# Designing an antibody Fv against a Bathyarchaeota DNA-binding protein

The target is a DNA-binding protein from unclassified Candidatus Bathyarchaeota.

Target sequence: MSREEAEALKDRCRNYLETYEFHMSREMYALAMFDLEQALQLYVKAKLLEEGVAYPRTHSIRRLLEILADVKGDDELMSLIRKYAIELRLLEEAYITSRYVAIEFRKDEVLKVKKAFDEVMNHV

Starting Fv, with heavy chain (HC) and light chain (LC) each numbered sequentially: VH: EVQLVESGGGLVQPGGSLRLSCAASGYTDDEYVTNWVRQAPGKGLEWVGWIIPESGKPTYAADFKRRFTFSLDTSKSTAYLQMNSLRAEDTAVYYCAKEFFRPDNPSRLEIVWGQGTLVTVSS VL: DIQMTQSPSSLSASVGDRVTITCSASQDVSFLLNWYQQKPGKAPKVLIYFASRLQSGVPSRFSGSGSGTDFTLTISSLQPEDFATYYCQQARGGRYTFGQGTKVEIK

Co-folded model of the target and the binder:
């Protein structure tokens, strides 16, 4: 049950990563930021399920990552969370603002966030 | 269902001008680009450029930048292609196309083309 | 400035044949490659997007594969309605480019 759910979340994450690439190729940077937020959130939730965390009560990316770091005793992940605090906040804000307010992002801003995303994803 | 309809084609003399329209109907998301593509008789497909509805920023293939201008009227869900200083080699069917994800189905890309409008540049 | 090279430029085949068309990009386009079918007097029809994703309503005899610079469209058993011109189109970066087309004709 939870293993099947974790794999489904990972499949959805992969879909958002493909959509990210499409939106970047079309210069749709606000949608690309939304895709990265969704991809990271789903993947971290999948990783929490694999660690036996039954159900996280928060959808904040930074809090989900902190919970995962605590569950695994992962000091390096905690260090990455601190290192990329601004980029992770921007991802959380892109999710909220893309639903209610049109916000323009530049390509270089998305790529800076993508670098943080990649380092976190490669670690977890 | 999303539909695109081009109009404004016709016969024009060399040096003349035409404005093509691409009217969208059905579900449309103004965040997604509108592409223009042309096809000369018996030839392959050639990208002319696109315009981003959200920013109004156009991107042209290099050969068209000086003679062609894209614009939008978002209140009418219509994209325009203004063609100036037309040449015989601009004779082609002109298509518009959109690629988009619906908000309720971000896993499936939708690609829609219009039927095309013929531009003939001839004396 | 990404060039797309299709091969072959034309081919003759019989109904029931397996047909393979290749597309090579001058630069890495990741998975951002589409395949189109076009019949005379008609707009192009998308068959495959994102290199390998089958568009809704397209028969399963069509399939796409590849990533990076080398891509393949395969028709597993050619049908009479499949005689058409096929185009690949890269969709990475801020501009599109199309292959020159591959015309599939009756043998």
């Amino acid at each position: 049950m939870s293993r099947e759910e974790a794999e489904a979340l990972k499949d959805r994450c992969r879909n958002y990563l493909e959509t990210y690439e499409f939106h970047m190729s079309r210069e749709m940077y606000a949608l690309a930021m939304f895709d990265l937020e969704q991809a990271l959130q789903l993947y971290v939730k999948a990783k929490l399920l694999e660690e036996g965390v039954a159900y996280p009560r928060t959808h904040s990316i930074r809090r989900l990552l902190e919970i995962l770091a605590d569950v695994k005793g992962d000091d390096e992940l905690m260090s990455l969370i601190r290192k990329y605090a601004i980029e992770l906040r921007l991802l959380e804000e892109a999710y909220i603002t893309s639903r209610y307010v049109a916000i323009e992002f530049r390509k270089d801003e998305v790529l800076k966030v993508k670098k943080a995303f990649d380092e976190v994803m490669n670690h977890v | 269902e999303v539909q695109l309809v081009e109009s404004g084609g016709g016969l024009v003399q060399p040096g003349g001008s035409l404005r093509l329209s691409c009217a969208a109907s059905g579900y449309t998301d103004d965040e997604y680009v509108t592409n223009w593509v042309r096809q000369a008789p018996g030839k392959g497909l050639e990208w002319v450029g696109w315009i981003i509805p959200e920013s109004g920023k156009p991107t042209y293939a290099a050969d068209f930048k000086r003679r062609f201008t894209f614009s939008l009227d978002t209140s009418k869900s219509t994209a325009y292609l203004q063609m100036n200083s037309l040449r015989a080699e601009d004779t082609a069917v002109y298509y518009c196309a959109k690629e988009f994800f619906r908000p309720d189905n971000p896993s499936r890309l939708e690609i829609v083309w219009g039927q095309g409008t013929l531009v003939t540049v001839s004396s | 400035d990404i060039q797309m090279t299709q091969s072959p430029s034309s081919l003759s085949a019989s109904v029931g044949d397996r047909v393979t068309i290749t597309c090579s990009a001058s630069q890495d386009v990741s998975f951002l490659l589409n395949w189109y079918q076009q019949k005379p007097g008609k707009a192009p029809k998308v068959l495959i997007y994102f290199a390998s994703r089958l568009q809704s309503g397209v028969p399963s005899r069509f399939s796409g594969s590849g990533s990076g610079t080398d891509f393949t469209l395969t028709i597993s058993s050619l049908q009479p309605e499949d005689f058409a011109t096929y185009y690949c189109q890269q969709a990475r970066g801020g501009r599109y480019t199309f292959g020159q087309g591959t015309k599939v004709e009756i043998k």

All structures and binding outcomes here are computed predictions, not measurements.

## 1. LC Y96L

LC Y96, in CDR-L3, lies against target R26 and hydrogen-bonds to it. For predicted binding, Y96L is highly beneficial.

Leucine keeps the packing without the hydrogen bond, and HC Y32 also loses its bond to target H23. These losses do not explain the gain, though a smaller side chain may fit better beside the arginine. This design becomes the template, the best so far, on which further substitutions are made.

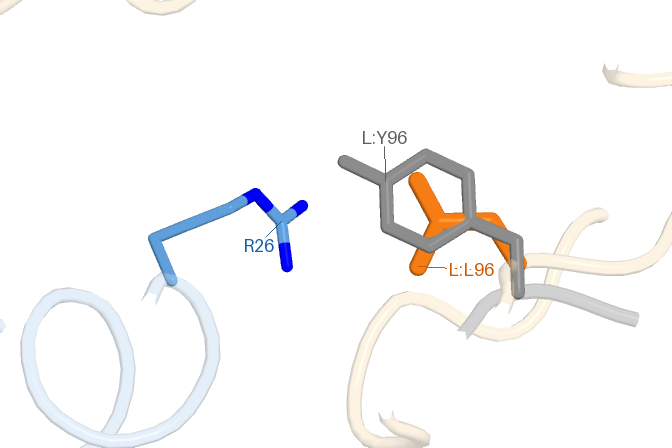
LC Y96L beside target R26, with the old side chain gray, the new one orange and target residues blue. Here and below, any dashes link polar atoms that lie close in one sampled model; the description keeps to bonds found in a majority of the models.

## 2. LC L32F

LC L32, in CDR-L1, rests on target F22. The Fv bearing L32F is predicted to engage the target less tightly than the template does.

Phenylalanine reaches target E21 as well as F22, but LC A91 loses its backbone hydrogen bond to target S25 and LC L96 leaves target R26. The larger ring may crowd the site. Leucine stays.

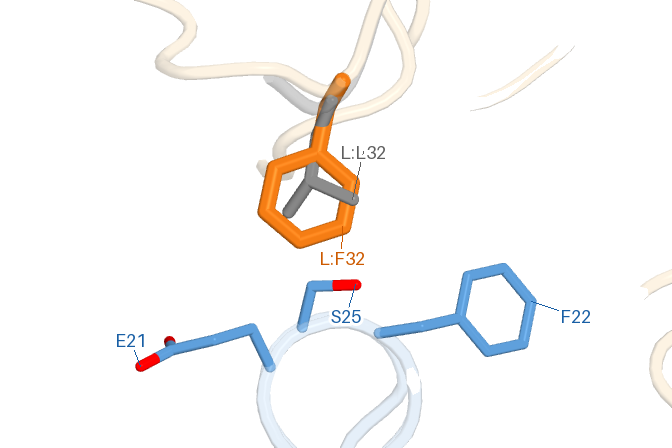
LC L32F with target E21, F22 and S25.

## 3. HC S107V

HC S107, in CDR-H3, contacts target N15. With S107V, the modeled association improves.

Valine covers both N15 and Y16 of the target, probably because its branched nonpolar side chain suits the tyrosine ring. The gain comes despite loss of the LC A91 backbone bond to target S25. S107V joins the template.

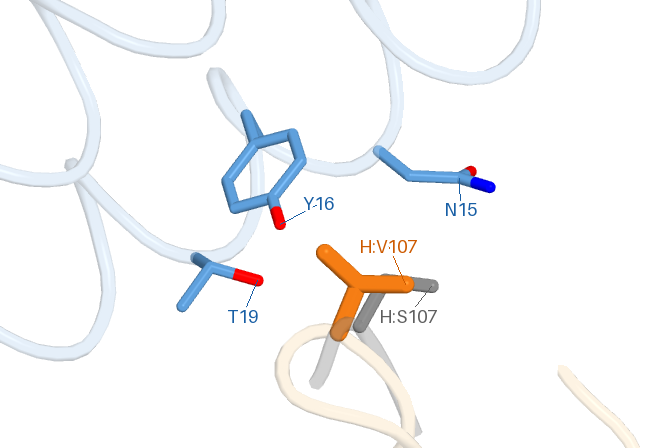
HC S107V with target N15, Y16 and T19.

## 4. LC R92Y

LC R92, in CDR-L3, only grazes target S25. Swapping in R92Y is expected to leave the Fv about as good a binder.

Tyrosine is just as peripheral, and LC L96 loses its packing on target R26 at little apparent cost. The template is unchanged.

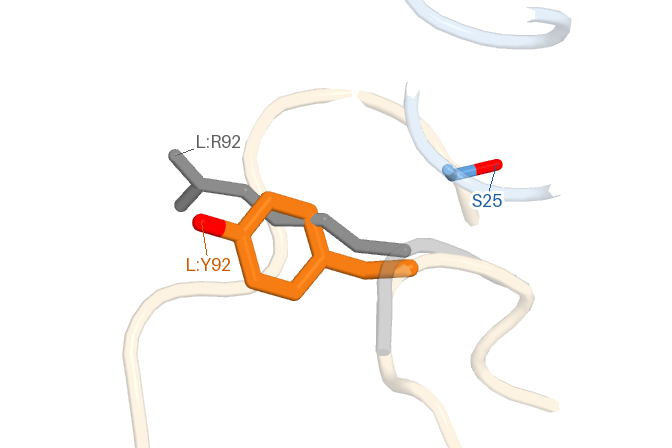
LC R92Y near target S25.

## 5. HC E99I+P106V+V107A

In CDR-H3, HC E99 contacts target F22 and forms a salt bridge with R26. HC P106 rests on target Y16, and HC V107 on target N15 and Y16. As far as predicted binding goes, the combination is severely detrimental.

No reliable pose emerges, so the new contacts are unknown. Removing the salt bridge and trimming the valine are plausible causes, but their effects cannot be separated. The design is dropped.

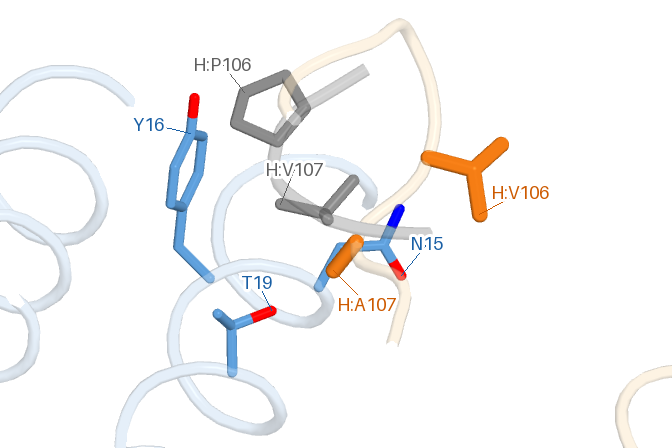
HC P106V+V107A laid onto the template's pose, with target N15, Y16 and T19.

## 6. HC E31Y + LC L32Y+L96W

HC E31, in CDR-H1, brushes target M28 and L31, while LC L32 and L96 sit against target F22 and R26 respectively. This design is predicted to engage the target far less tightly than the template.

The Fv cannot be placed with confidence. Both LC positions have already done better with leucine than with an aromatic residue, so excess bulk is a reasonable suspect. None of the three is kept.

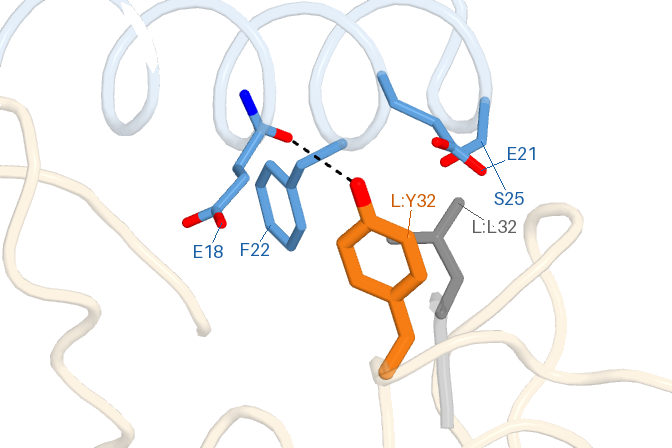
LC L32Y with target E18, E21, F22 and S25.

## 7. HC E99Y+F101L + LC L96Y

HC E99 touches target F22 and pairs with R26, which LC L96 also contacts. HC F101 lies across target T19, F22 and H23. With these substitutions, the modeled association deteriorates sharply.

There is no trustworthy pose to inspect. The design removes the salt bridge and reverses the favorable Y96L, and either could contribute, as could the lost phenyl ring. The template stands.

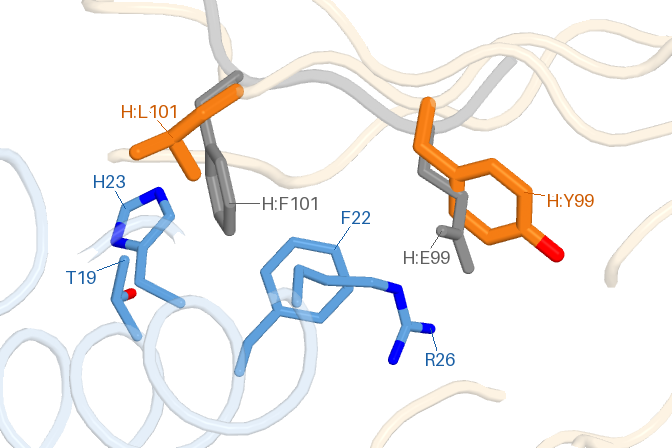
HC E99Y+F101L laid onto the template's pose, with target T19, F22, H23 and R26.

## 8. HC E31I+P106Y + LC R92H

HC E31 skims target M28 and L31, HC P106 rests on target Y16, and LC R92 hardly reaches target S25. Swapping in all three is expected to give a weaker binder.

The isoleucine and histidine remain marginal. The tyrosine keeps the Y16 contact and makes a backbone hydrogen bond to target T19, while LC L96 slips off target R26. These contacts do not clearly explain the decline, though proline may help shape CDR-H3. Nothing carries forward.

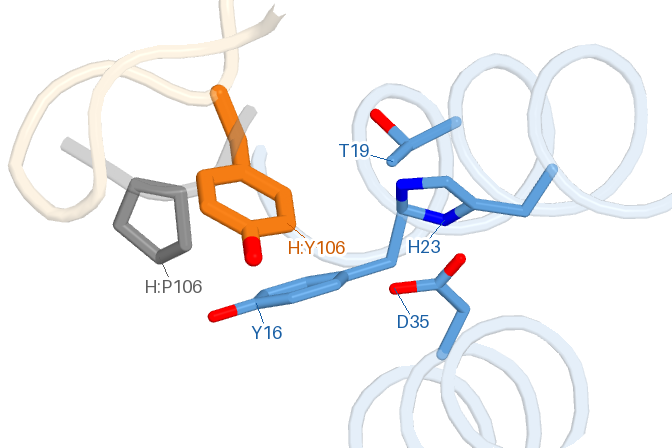
HC P106Y with target Y16, T19, H23 and D35.

## 9. HC E54D

HC E54, in CDR-H2, makes faint contact with target A30. For predicted binding, E54D is neutral.

Aspartate grazes target M28 instead, and HC P53 now packs against that methionine. Shortening an edge residue while preserving its charge seems to matter little. The template keeps glutamate.

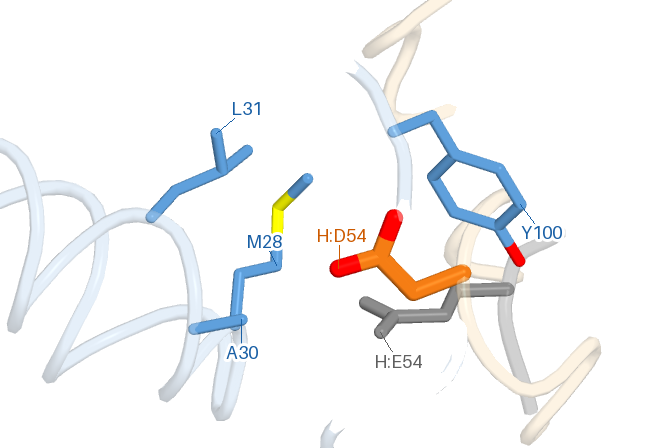
HC E54D with target M28, A30, L31 and Y100.

## 10. HC E31H+S55E + LC A91S

HC E31 lightly touches target M28 and L31, and HC S55, in CDR-H2, has no consistent partner. LC A91, in CDR-L3, hydrogen-bonds to target R26 through its backbone. The Fv bearing these substitutions is predicted to bind more tightly than the template.

HC H31 packs against target L31, and LC S91 adds a side-chain hydrogen bond to target R26 while keeping the backbone one. HC E55 contacts target E104, bringing like charges together. The added packing and hydrogen bond may outweigh that repulsion, but no substitution can take sole credit. All three enter the template.

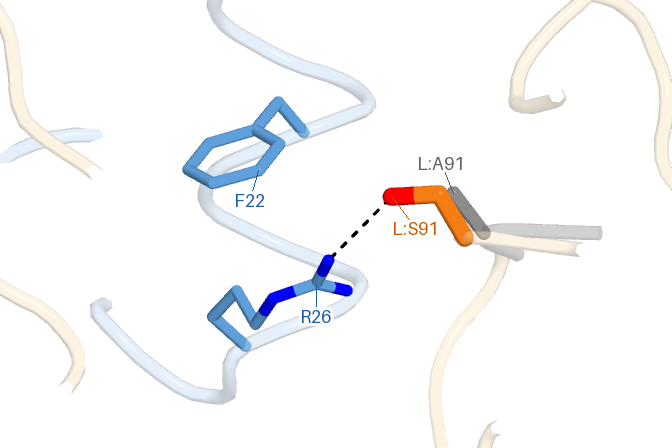
LC A91S with target F22 and R26.

## 11. LC G93W

LC G93, in CDR-L3, sits at the fringe of target S25 and R26. With G93W, the modeled association holds.

Tryptophan finds no lasting contact, so its large surface probably goes unused. LC L96 again loses its packing on target R26. Glycine is retained.

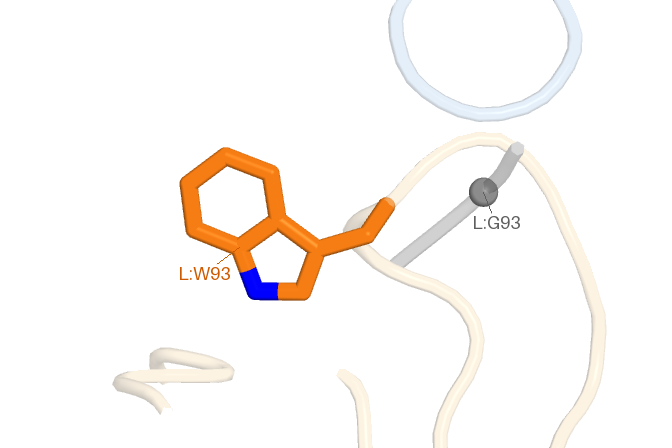
LC G93W, with the template laid onto the new pose and no target residue close enough to draw.

## 12. HC K57R

HC K57, in CDR-H2, forms a salt bridge with target E27. Swapping in K57R is expected to give a comparable binder.

Arginine preserves the bridge and adds a hydrogen bond to the E27 backbone, without evident benefit. Either positive side chain appears to serve, and lysine stays.

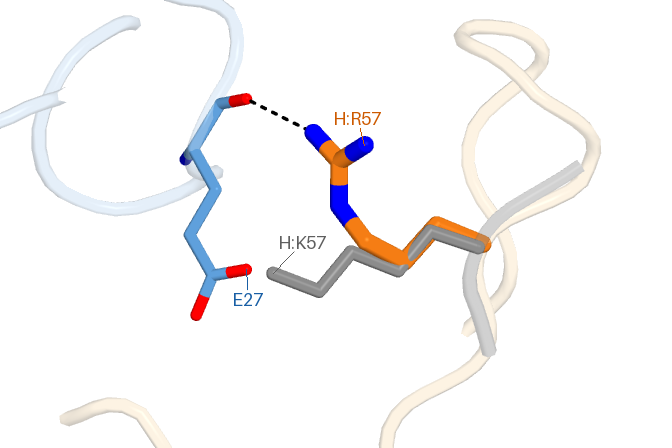
HC K57R with target E27.

## 13. LC G94S

LC G94, in CDR-L3, just reaches target S25. As far as predicted binding goes, G94S is neutral.

Serine makes no stable target contact, suggesting that its hydroxyl has no partner there. It is not adopted.

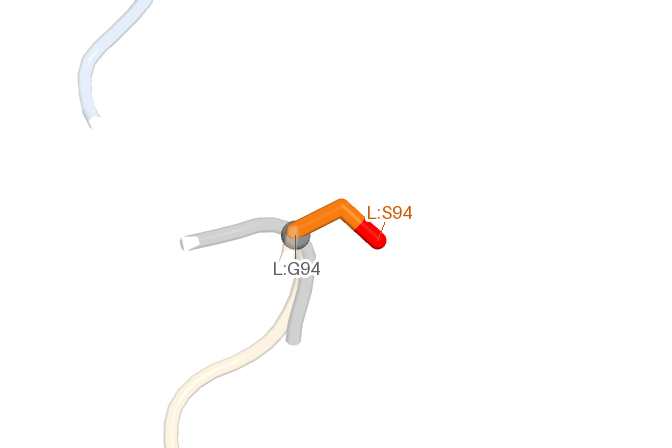
LC G94S, with no target residue near enough to show.

## 14. HC F101L

HC F101, in CDR-H3, spans target T19, F22 and H23. The Fv bearing F101L alone is predicted to engage the target less tightly than the template.

Leucine touches the same residues, but HC P106 and V107 lose target Y16, with V107 picking up T19, and HC E54 loses its contact with target M28. The ring may fill this helical surface better and keep the loop in position. Phenylalanine remains.

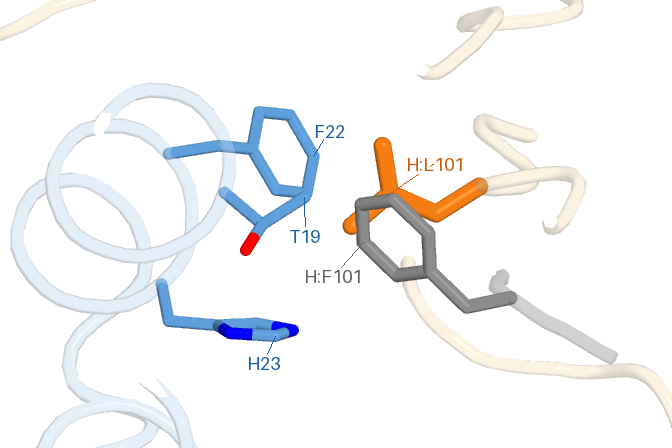
HC F101L with target T19, F22 and H23.

## 15. HC P103E

HC P103, in CDR-H3, leans on target R99. With P103E, the modeled association is about unchanged.

Despite its opposite charge, glutamate forms no salt bridge or other persistent target contact. The proline's contact therefore seems dispensable. The template stays as it is.

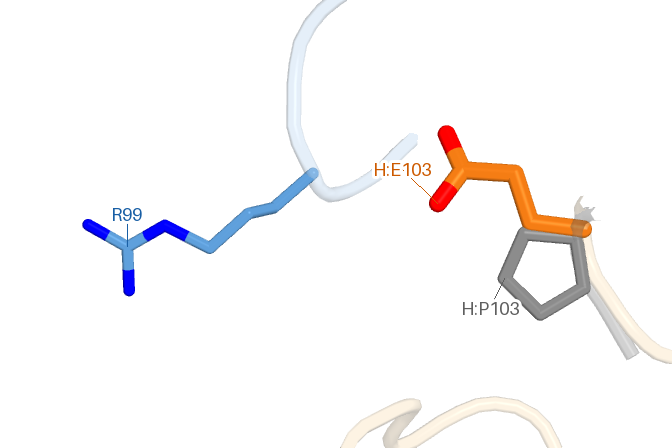
HC P103E near target R99.

## 16. LC S91L

LC S91 hydrogen-bonds to target R26 through both backbone and side chain. Swapping in S91L is expected to leave a weaker binder.

Only the backbone bond survives. HC E54 also loses target M28, and HC K57 its salt bridge with target E27. Leucine lacks the hydroxyl, and its bulk may displace this stretch of the target. Serine is kept.

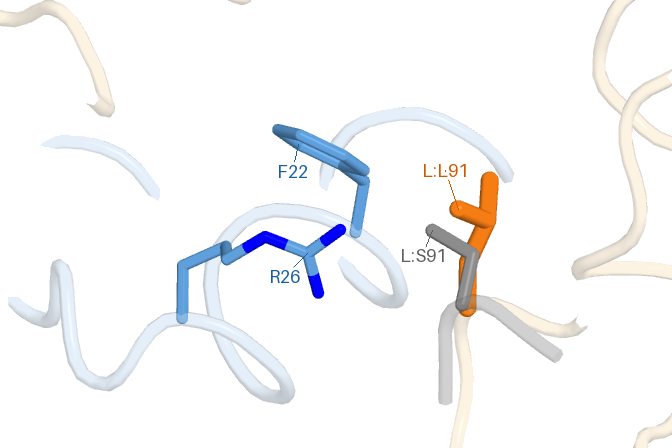
LC S91L with target F22 and R26.

## The best design and what the predictions favor

Design 10 is the best overall. It carries HC E31H+S55E+S107V and LC A91S+Y96L, has a confidently modeled interface, and is predicted to bind far better than the starting Fv.

Final sequence: VH: EVQLVESGGGLVQPGGSLRLSCAASGYTDDHYVTNWVRQAPGKGLEWVGWIIPEEGKPTYAADFKRRFTFSLDTSKSTAYLQMNSLRAEDTAVYYCAKEFFRPDNPVRLEIVWGQGTLVTVSS VL: DIQMTQSPSSLSASVGDRVTITCSASQDVSFLLNWYQQKPGKAPKVLIYFASRLQSGVPSRFSGSGSGTDFTLTISSLQPEDFATYYCQQSRGGRLTFGQGTKVEIK

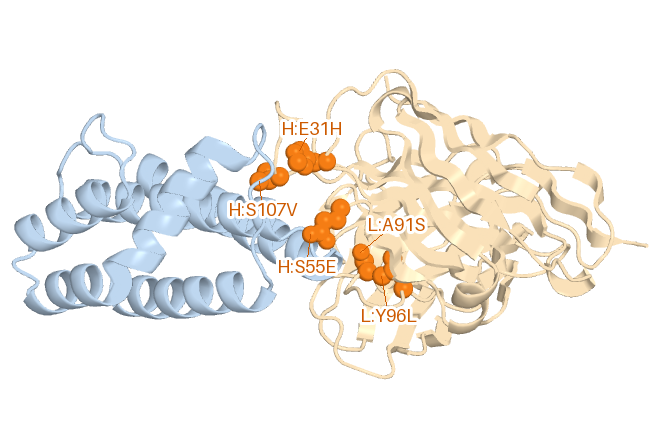
The final complex, with the target pale blue, the Fv pale orange and side chains that differ from the start as orange spheres.

The modeled interface centers on target F22 and R26. Around R26, the predictions favor an acid at HC 99, a small hydrogen-bonding residue at LC 91 and leucine at LC 96, alongside HC V33 and W50. Around F22, they favor an aromatic HC F101 and an aliphatic LC L32, with HC L109 and LC F50 completing the nonpolar cover.

Farther out, valine is preferred to serine at HC 107, where it joins HC P106 on target Y16. Positive residues at HC 57 and LC 53 pair with target E27 and E18 respectively, although LC 53 is untested.

The predictions argue against aromatic residues at LC 32 and 96, and against leucine at LC 91 or HC 101. Replacing HC E99 or P106 also looks risky, though that evidence comes only from combinations. The substitutions tried singly at LC 92 to 94, HC 54 and HC 103 bring no predicted gain.